# Mutating a nanobody against a multiubiquitin domain-containing protein

The target is a multiubiquitin domain-containing protein from Aetokthonos hydrillicola, or possibly one domain of it: MINRELPTDKADNFTEAIREEILDEIADLEEYARQGKQPPLCRGYRIRINGERYVVHTPFPTGREILQIANLNPPENYTLRLKATGQQPRKVELNEKVDLRHPGIEKFKALPRDQQEG

The starting binder is a 121-residue nanobody: EVQLVESGGGLVQPGGSLRLSCAASGSISSRIPKAWYRQAPGKGRELVAGITSLGRTAYADSVKGRFTISRDNAKNTLYLQMNSLRPEDTAVYYCAFIDILNMNLEADTYWGQGTLVTVSS

Here is the predicted structure of the unmutated complex.
């Protein structure tokens, strides 16, 4: 069963404790990866795409949303790869949600997709 | 899919103890808020205890000092140690894994099927 709201009743301090843990800061993913730490729940996440830094205001963007933030339009013309510490870069699909709090995320690389081989 | 399976319920005398477990399987983040709820006959579901992503705990007043929530993030498992049980603790106990999606506190909340705890002489 999935519910889009927090399950709260008579334990107002539980909801408040969850809210207090959402940091009013931007977590730098590259920095957390360098330290070997998992990013906390934050109001935003700084990511690197093709060398440039961008802020994403959700921990679960799709590949499409990541490309859109980098002004790579239309997203269908690009492939997106994710580099994590100690791993080979992997492809991120356009409809795939990426967990930005997953440990080790270093950067993204976007490349034009081959349009003629389709 | 994601499944939460509670265990550890049963019949116990007043003053006794039980330990509930809730194991998650499937594709779900392990460092997320988790909680135990209970529903007694004829009543609504109420929060018993919660544990946040960073490990802060909260308890309903009626269980403070008697119940202890804990977790094992590596096993994606949630626990509730229940001591000094009373007849009013009789209820179906549900675990919840609360995957917070954004700063507006929208969440995908996953529920277990429940485990019955009966406290009776």
């Amino acid at each position: 069963m999935i519910n889009r709201e927090l399950p709260t009743d008579k334990a107002d301090n539980f909801t408040e404790a969850i809210r207090e843990e959402i940091l009013d800061e931007i977590a730098d993913l590259e920095e957390y990866a360098r330290q070997g730490k998992q990013p906390p729940l934050c109001r935003g996440y700084r990511i690197r795409i093709n060398g440039e830094r961008y802020v994403v205001h959700t921990p679960f963007p799709t590949g499409r949303e990541i490309l859109q933030i980098a002004n790579l339009n239309p997203p269908e013309n690009y492939t997106l790869r994710l580099k994590a510490t100690g791993q080979q870069p992997r492809k991120v699909e356009l409809n795939e949600k990426v967990d930005l709090r997953h440990p080790g995320i270093e950067k993204f690389k976007a490349l034009p997709r081959d349009q003629q081989e389709g | 899919e994601v499944q939460l399976v509670e265990s550890g319920g049963g019949l116990v005398q007043p003053g006794g103890s039980l330990r509930l477990s809730c194991a998650a399987s499937g594709s779900i983040s392990s460092r997320i808020p988790k909680a135990w709820y209970r529903q007694a006959p004829g009543k609504g579901r109420e929060l018993v205890a919660g544990i946040t992503s960073l490990g802060r705990t909260a308890y309903a007043d009626s269980v403070k000092g008697r119940f202890t929530i804990s977790r094992d993030n590596a096993k994606n498992t949630l626990y509730l140690q229940m001591n000094s049980l009373r007849p009013e603790d009789t209820a179906v106990y549900y675990c919840a894994f609360i995957d917070i999606l954004n700063m507006n506190l929208e969440a995908d909340t996953y529920w277990g099927q429940g485990t019955l705890v009966t406290v009776s002489s």

Numbering is sequential along each chain and follows no antibody scheme. All structures and outcomes here are computed predictions; nothing has been measured in an assay.

The starting site has two main parts. A target helix presents hydrophobic F14, I18 and I22, along with acidic E20 and E21, to the nanobody's CDR loops and framework. The target's N-terminal strand, I2 to E5, pairs with the CDR3 backbone. Each round is compared with the parent, the best design so far.

## Round 1: M103I

Q: What does M103I do in CDR3?

A: Predicted affinity is essentially unchanged, so the parent stays. Isoleucine keeps methionine's packing on target I22 and also reaches R43, while framework W111 loses target M1. Either hydrophobic side chain seems to serve here.

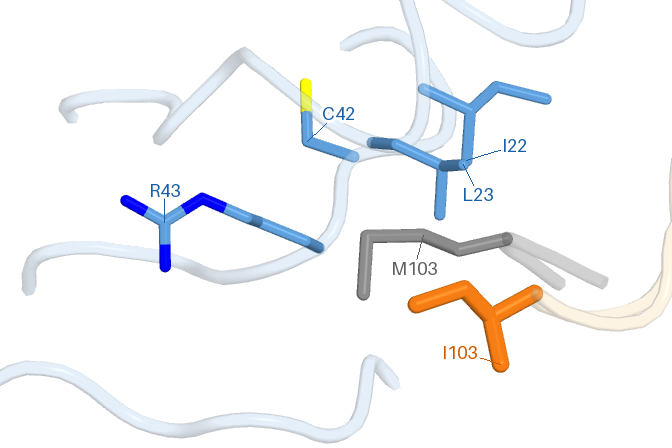
M103I near target I22, L23, C42 and R43, with the old side chain gray, the new one orange and target residues blue. Throughout, dashed lines are the polar contacts of just the one model drawn; a bond that most other predictions lack is treated as absent in the text.

## Round 2: P33N and L101V

Q: How does the complex respond to P33N in CDR1 and L101V in CDR3?

A: The predicted effect is negative, and the pair is dropped. In the parent, P33 packs against target I18 and L101 against target R4. The variant has no reliable pose. A polar group beside I18 or a shorter reach toward R4 could be responsible.

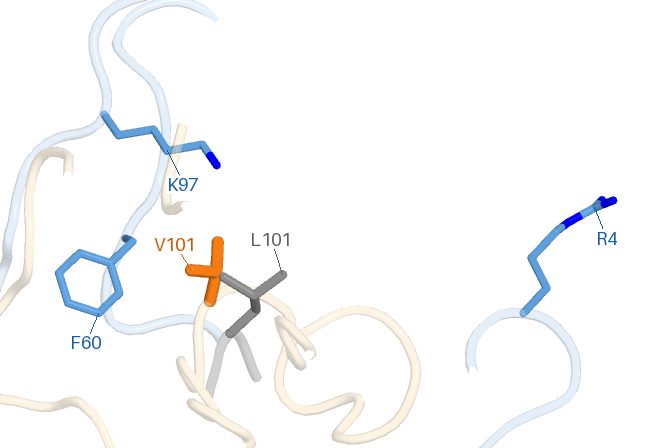
L101V with target R4, F60 and K97.

## Round 3: L101E and A107V

Q: What follows from the CDR3 mutations L101E and A107V?

A: They are predicted to destabilize the complex and are not kept. Glutamate might have paired with target R4, where L101 packs, but no dependable pose emerges. A107 hydrogen bonds to the R4 backbone and touches target L6, so a branched valine may crowd the strand.

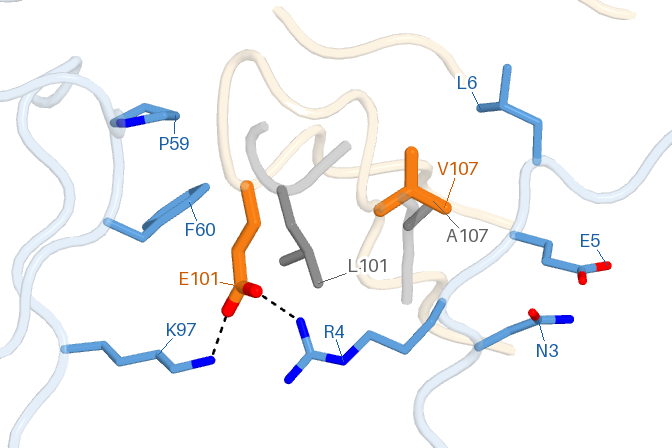
A107V and L101E with target N3 to L6, F60 and K97.

## Round 4: L54F, I100T, M103Y and L105S

Q: What happens when L54F in CDR2 joins I100T, M103Y and L105S in CDR3?

A: Predicted affinity decreases, and the parent stands. L54 originally contacts target E21, while the three CDR3 residues cover target L6, I18, R19 and I22. Adding hydroxyls across this largely hydrophobic patch may be costly, though the variant cannot be placed with confidence and no mutation can be singled out.

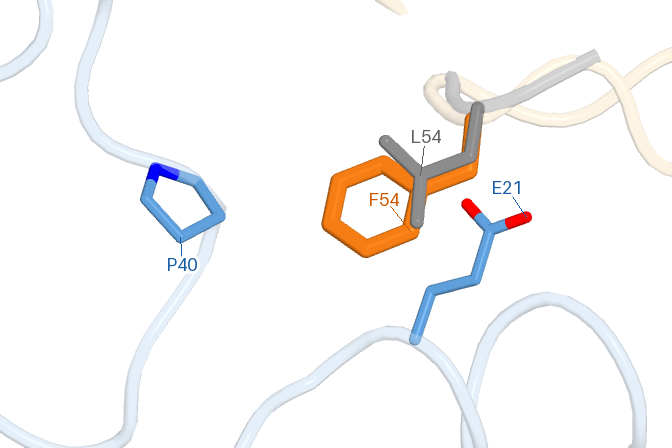
L54F laid onto the parent's pose, near target E21 and P40.

## Round 5: L54P

Q: How does CDR2 take L54P?

A: The predicted effect is negative, so leucine stays. L54 packs against target E21 and hydrogen bonds to it through the backbone. Proline has no amide hydrogen to donate and restricts the loop, which may explain why no convincing pose is found.

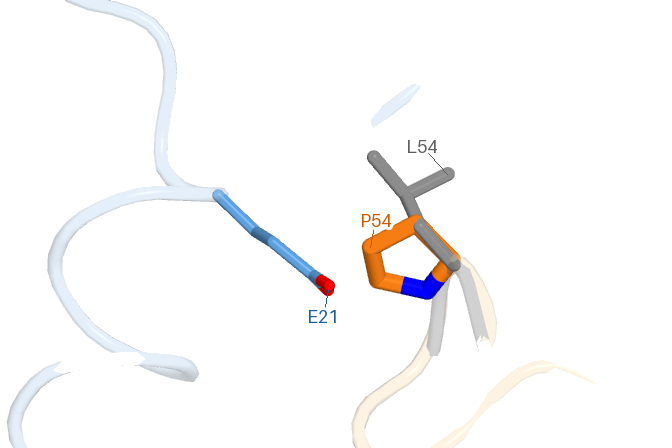
L54P beside target E21, overlaid on the parent's pose.

## Round 6: D99E

Q: What comes of D99E in CDR3?

A: Predicted affinity increases greatly, and this variant becomes the parent. Binder D99 had no consistent target contact. Glutamate carries the same charge one methylene further, forming a salt bridge with target K97 and packing on F60.

CDR1 also engages: S29 meets F60 and hydrogen bonds to the target's own D99, and the R31 backbone bonds to target R101. Although I100 loses target L6, the extra reach appears to recruit a further patch of the target.

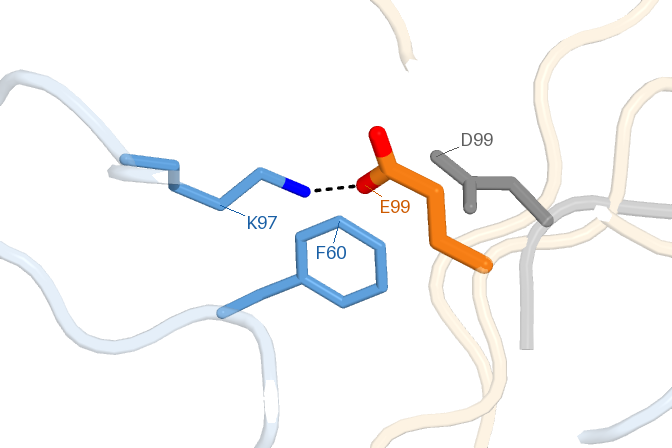
D99E with target F60 and K97.

## Round 7: S29A and A107S

Q: What is the effect of S29A in CDR1 together with A107S in CDR3?

A: The pair is predicted to stabilize the complex and is carried forward. A29 still packs on target F60 but gives up the hydrogen bond to target D99. S107 keeps the backbone pairing with target R4, and its hydroxyl bonds to the backbone of E5 and L6. Binder R31 now lies near the like charge of target R101. The hydroxyl plausibly helps, but the credit cannot be divided.

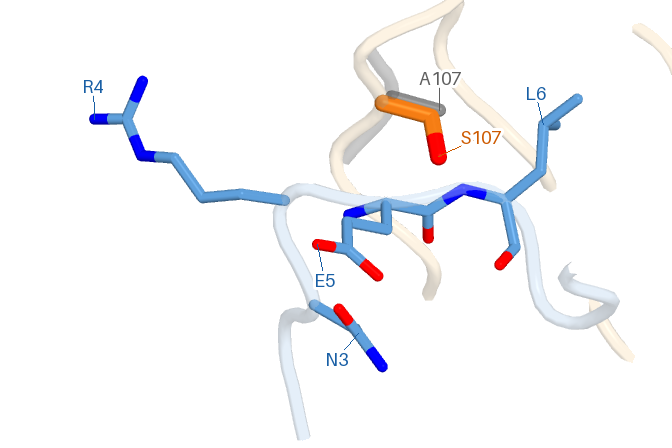
A107S alongside target N3, R4, E5 and L6.

## Round 8: T52Y, L54F, L105G and T109D

Q: Where do T52Y and L54F in CDR2, with L105G and T109D in CDR3, lead?

A: The predicted effect is strongly negative, and all four are discarded. T52 nestles among target F14, A17 and I18 and hydrogen bonds to E21, so tyrosine may not fit. Also at stake are L54 on target E21, L105 on L6 and R19, and T109 on N3 and P7. With no trustworthy pose, the cause remains open.

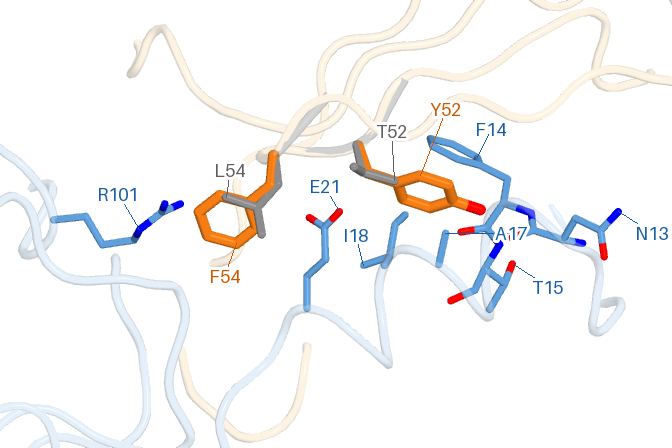
T52Y and L54F laid onto the parent's pose, near target F14, A17, I18, E21 and R101.

## Round 9: G50P and L105N

Q: What results from G50P in CDR2 and L105N in CDR3?

A: Predicted affinity decreases sharply, leaving the parent in place. G50 only grazes target F14, but proline could distort the nanobody's backbone there. Asparagine puts a polar amide where leucine packed against target L6 and R19. The binder's position becomes uncertain, so both explanations are tentative.

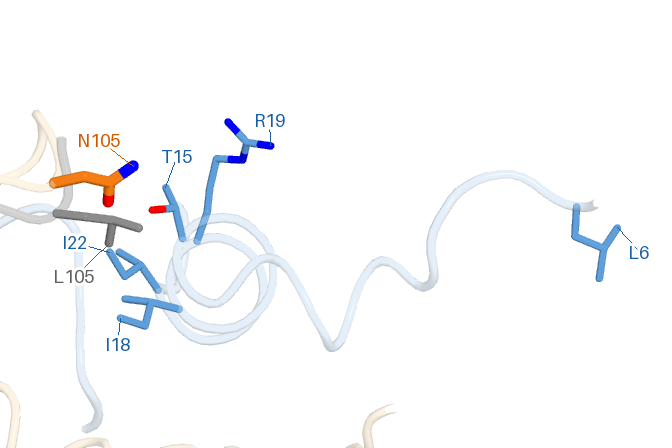
L105N with target L6, T15, I18, R19 and I22.

## Round 10: M103W

Q: How does M103W fare in CDR3?

A: It is predicted to destabilize the complex severely and is not adopted. Tryptophan retains methionine's partners, target I22 and R43, adds C42, Y45 and P59, and hydrogen bonds to the R43 backbone. However, the pose shifts: binder P33 leaves target F14, and Y37 leaves P7. In this parent, the ring's local gains seem to come at the expense of the overall fit.

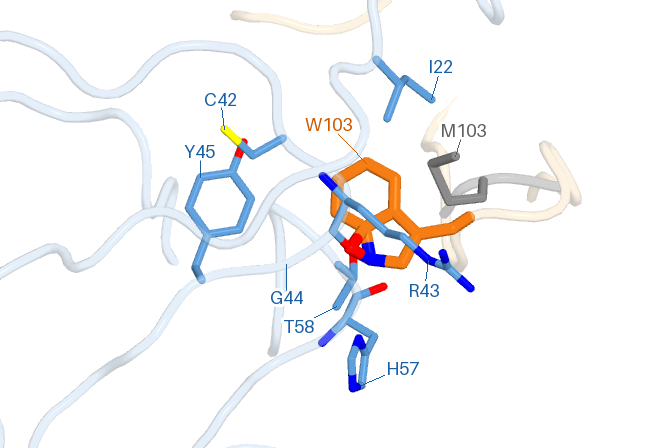
M103W with target I22, C42, R43 and Y45.

## Round 11: R31H, L54G, M103W and T109F

Q: What if R31H in CDR1 and L54G in CDR2 accompany M103W and T109F in CDR3?

A: Predicted affinity increases, and all four enter the parent. H31 removes the positive charge near target R101, packs on target H102 and P103, and bonds to Q38 through its backbone. G54 sheds leucine's packing but keeps the backbone bond to target E21. F109 retains its pairing with target N3 and packing on P7, and adds E5.

W103 now lies against target I22, D24 and R43. Elsewhere, binder Y59 gains a backbone bond to target N13, L101 moves from F60 to R4, and S107 loses its pairing with R4. Given round 10, tryptophan's effect apparently depends on its companions, though which one matters is unresolved.

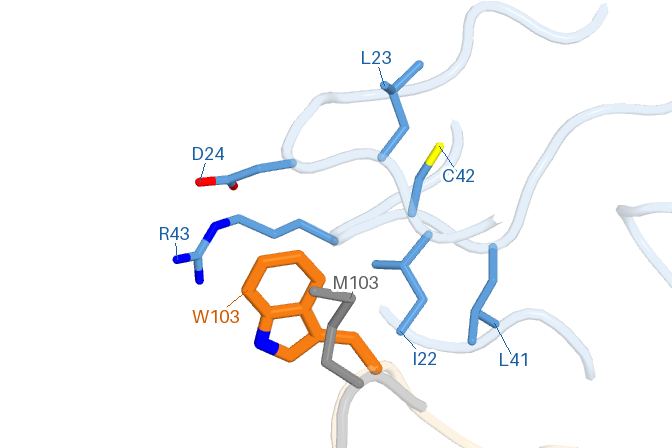
M103W with target I22, D24, L41 and R43.

## Round 12: S53N and D108I

Q: What do S53N in CDR2 and D108I in CDR3 bring?

A: The predicted effect is large and negative, so neither is kept. S53 hydrogen bonded to target R101, which asparagine hardly contacts. D108 packed on target I2 and formed a salt bridge with R4, and isoleucine does neither. Binder L101 also loses R4, and H31 loses target H102. The missing polar interactions are a likely cause.

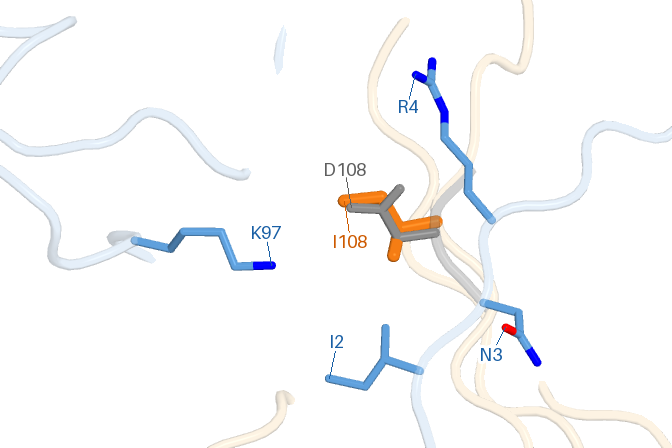
D108I with target I2, N3, R4 and K97.

## Round 13: A58N

Q: What does A58N change in CDR2?

A: Predicted affinity decreases, and alanine remains. Asparagine keeps the packing on target N13 and F14 and adds a hydrogen bond to the N13 backbone. Yet binder Y59 loses its own bond to N13, L101 leaves target R4, and S107 unpairs from E5. The larger side chain seems to disturb more than it contributes.

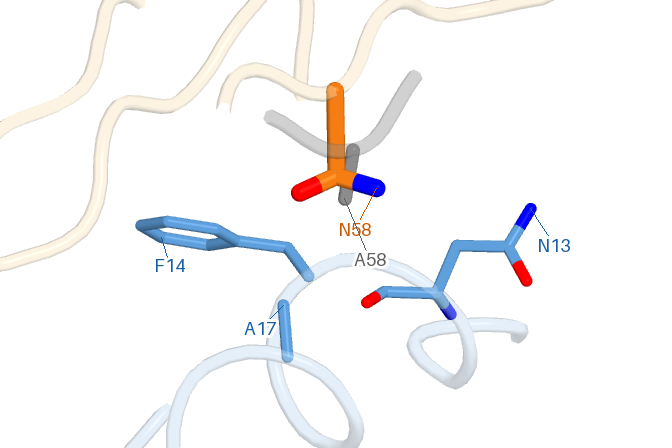
A58N beside target N13, F14 and A17.

## Round 14: T52I, R56E, Y59R and I100L

Q: How do T52I, R56E and Y59R in CDR2 combine with I100L in CDR3?

A: They are predicted to destabilize the complex greatly and are set aside. Isoleucine lacks the hydroxyl T52 offers target E21, and R56E puts a negative charge by that same glutamate. Y59 bonded to target N13, and I100 packed on I18 and L41. Repulsion is plausible, but there is no firm pose to confirm it.

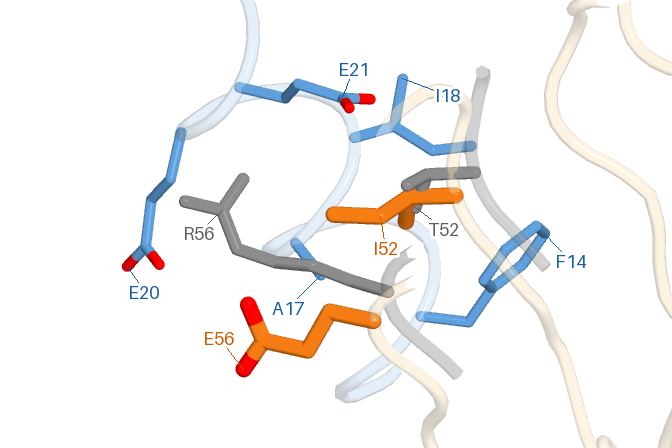
T52I and R56E near target F14, I18, E20 and E21.

## Round 15: R56N, E99Q, L101I and W103E

Q: What about R56N in CDR2 with E99Q, L101I and W103E in CDR3?

A: Predicted affinity decreases steeply, and the parent is retained. E99Q removes the charge that paired with target K97, while W103E puts an acid where the ring met target I22 and D24. The packing of R56 on target E21 and L101 on R4 may also suffer. No binding mode is clear enough to separate these possibilities.

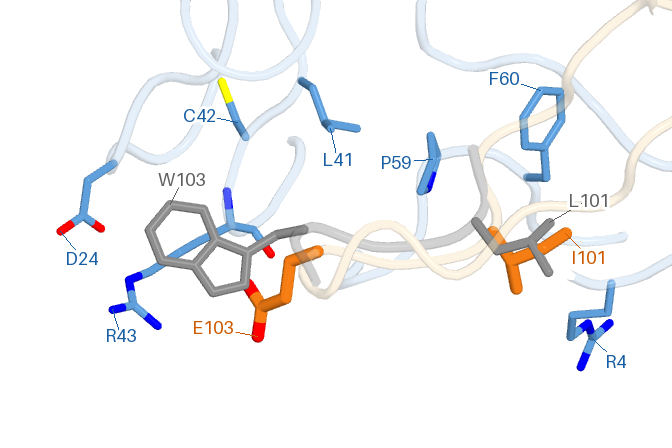
W103E and L101I overlaid on the parent's pose, near target R4, D24, R43 and F60.

## Round 16: A29G and S107A

Q: What is the outcome of A29G in CDR1 plus S107A in CDR3?

A: The predicted effect is negative, and the pair is rejected. A29 packed on target F60 and D99, whereas glycine only brushes D99. S107 paired with the target E5 backbone, but alanine makes no lasting contact. Binder H31 also moves from target H102 and P103 toward R101. Either mutation could contribute.

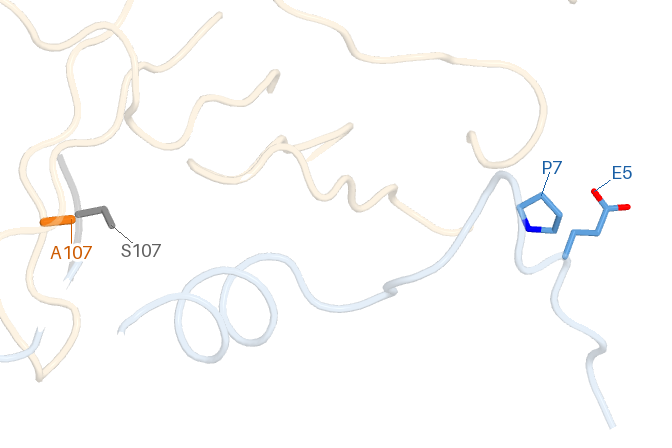
S107A with target E5 and P7.

## Round 17: Y59R and S107P

Q: How does the design respond to Y59R in CDR2 and S107P in CDR3?

A: A large decrease in affinity is predicted, so the parent carries on. Both original residues bond through their backbones, Y59 to target N13 and S107 to E5. Proline is poorly suited to strand pairing, but the pose is unresolved and the arginine may share the blame.

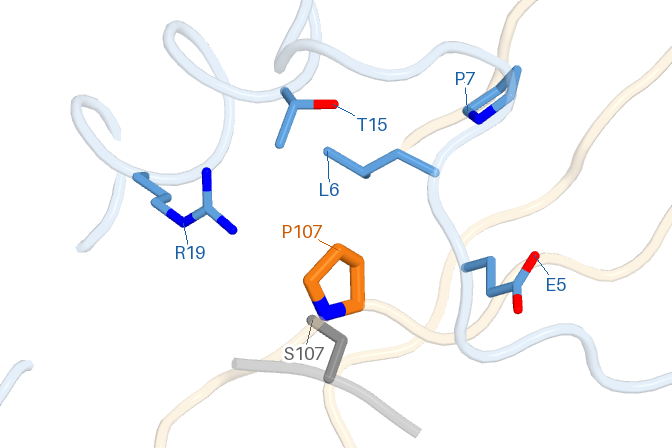
S107P with target E5, L6, P7, T15 and R19.

## Round 18: A29G

Q: What does A29G do alone in CDR1?

A: It is predicted to destabilize the complex strongly, and alanine is kept. Glycine again loses target F60 and scarcely reaches target D99, suggesting that the methyl group matters for packing or loop shape. The drop exceeds that in round 16, so that round is no evidence against S107A. The contacts do not explain the difference.

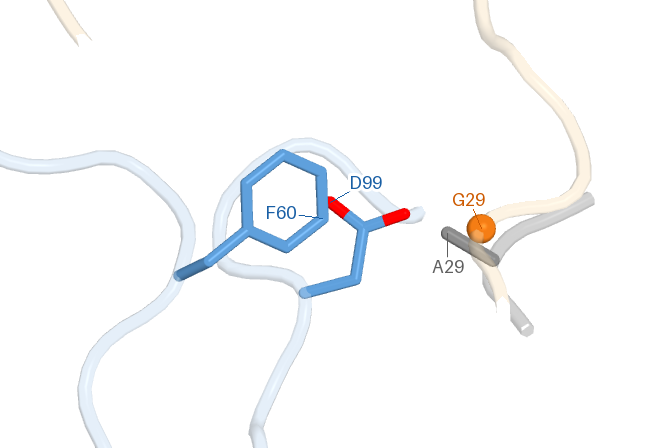
A29G beside target F60 and D99.

## The resulting design

The best design comes from round 11 and carries S29A, R31H, L54G, D99E, M103W, A107S and T109F. Its interface is modelled with confidence, and its predicted affinity is far above the starting design's.

Its sequence is: EVQLVESGGGLVQPGGSLRLSCAASGSIASHIPKAWYRQAPGKGRELVAGITSGGRTAYADSVKGRFTISRDNAKNTLYLQMNSLRPEDTAVYYCAFIEILNWNLESDFYWGQGTLVTVSS

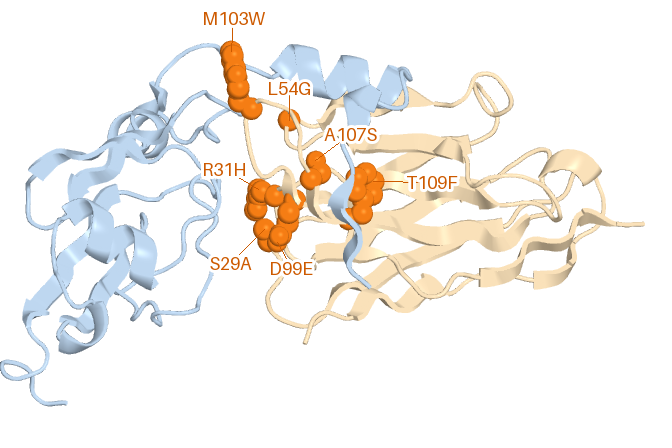
The final complex, with the target pale blue, the binder pale orange and side chains that differ from the start as orange spheres.

## What this target wants

The predictions favor a binder that covers the helix, pairs with the N-terminal strand and reaches the patch around target F60 and K97. Single mutations give the clearest guidance: glutamate at binder 99 to reach K97, alanine over glycine at 29 against F60, and alanine over asparagine at 58 beside N13 and F14.

On the helix, the models favor hydrophobic side chains at binder 33, 98, 100, 103 and 105 over target F14, I18 and I22, with threonine at 52 and a backbone free to hydrogen bond at 54 facing E21. Along the strand, they favor backbone pairing at binder 107 and 109 and an aspartate at 108 for target R4. Histidine at 31 and phenylalanine at 109 are supported only as part of a group.

The predictions argue against proline at 54 and, less directly, against proline at 107, an acid at 56, and polar replacements in the hydrophobic part of CDR3. Tryptophan at 103 is favored only in combination, a reminder that added contacts at one position can come with losses elsewhere.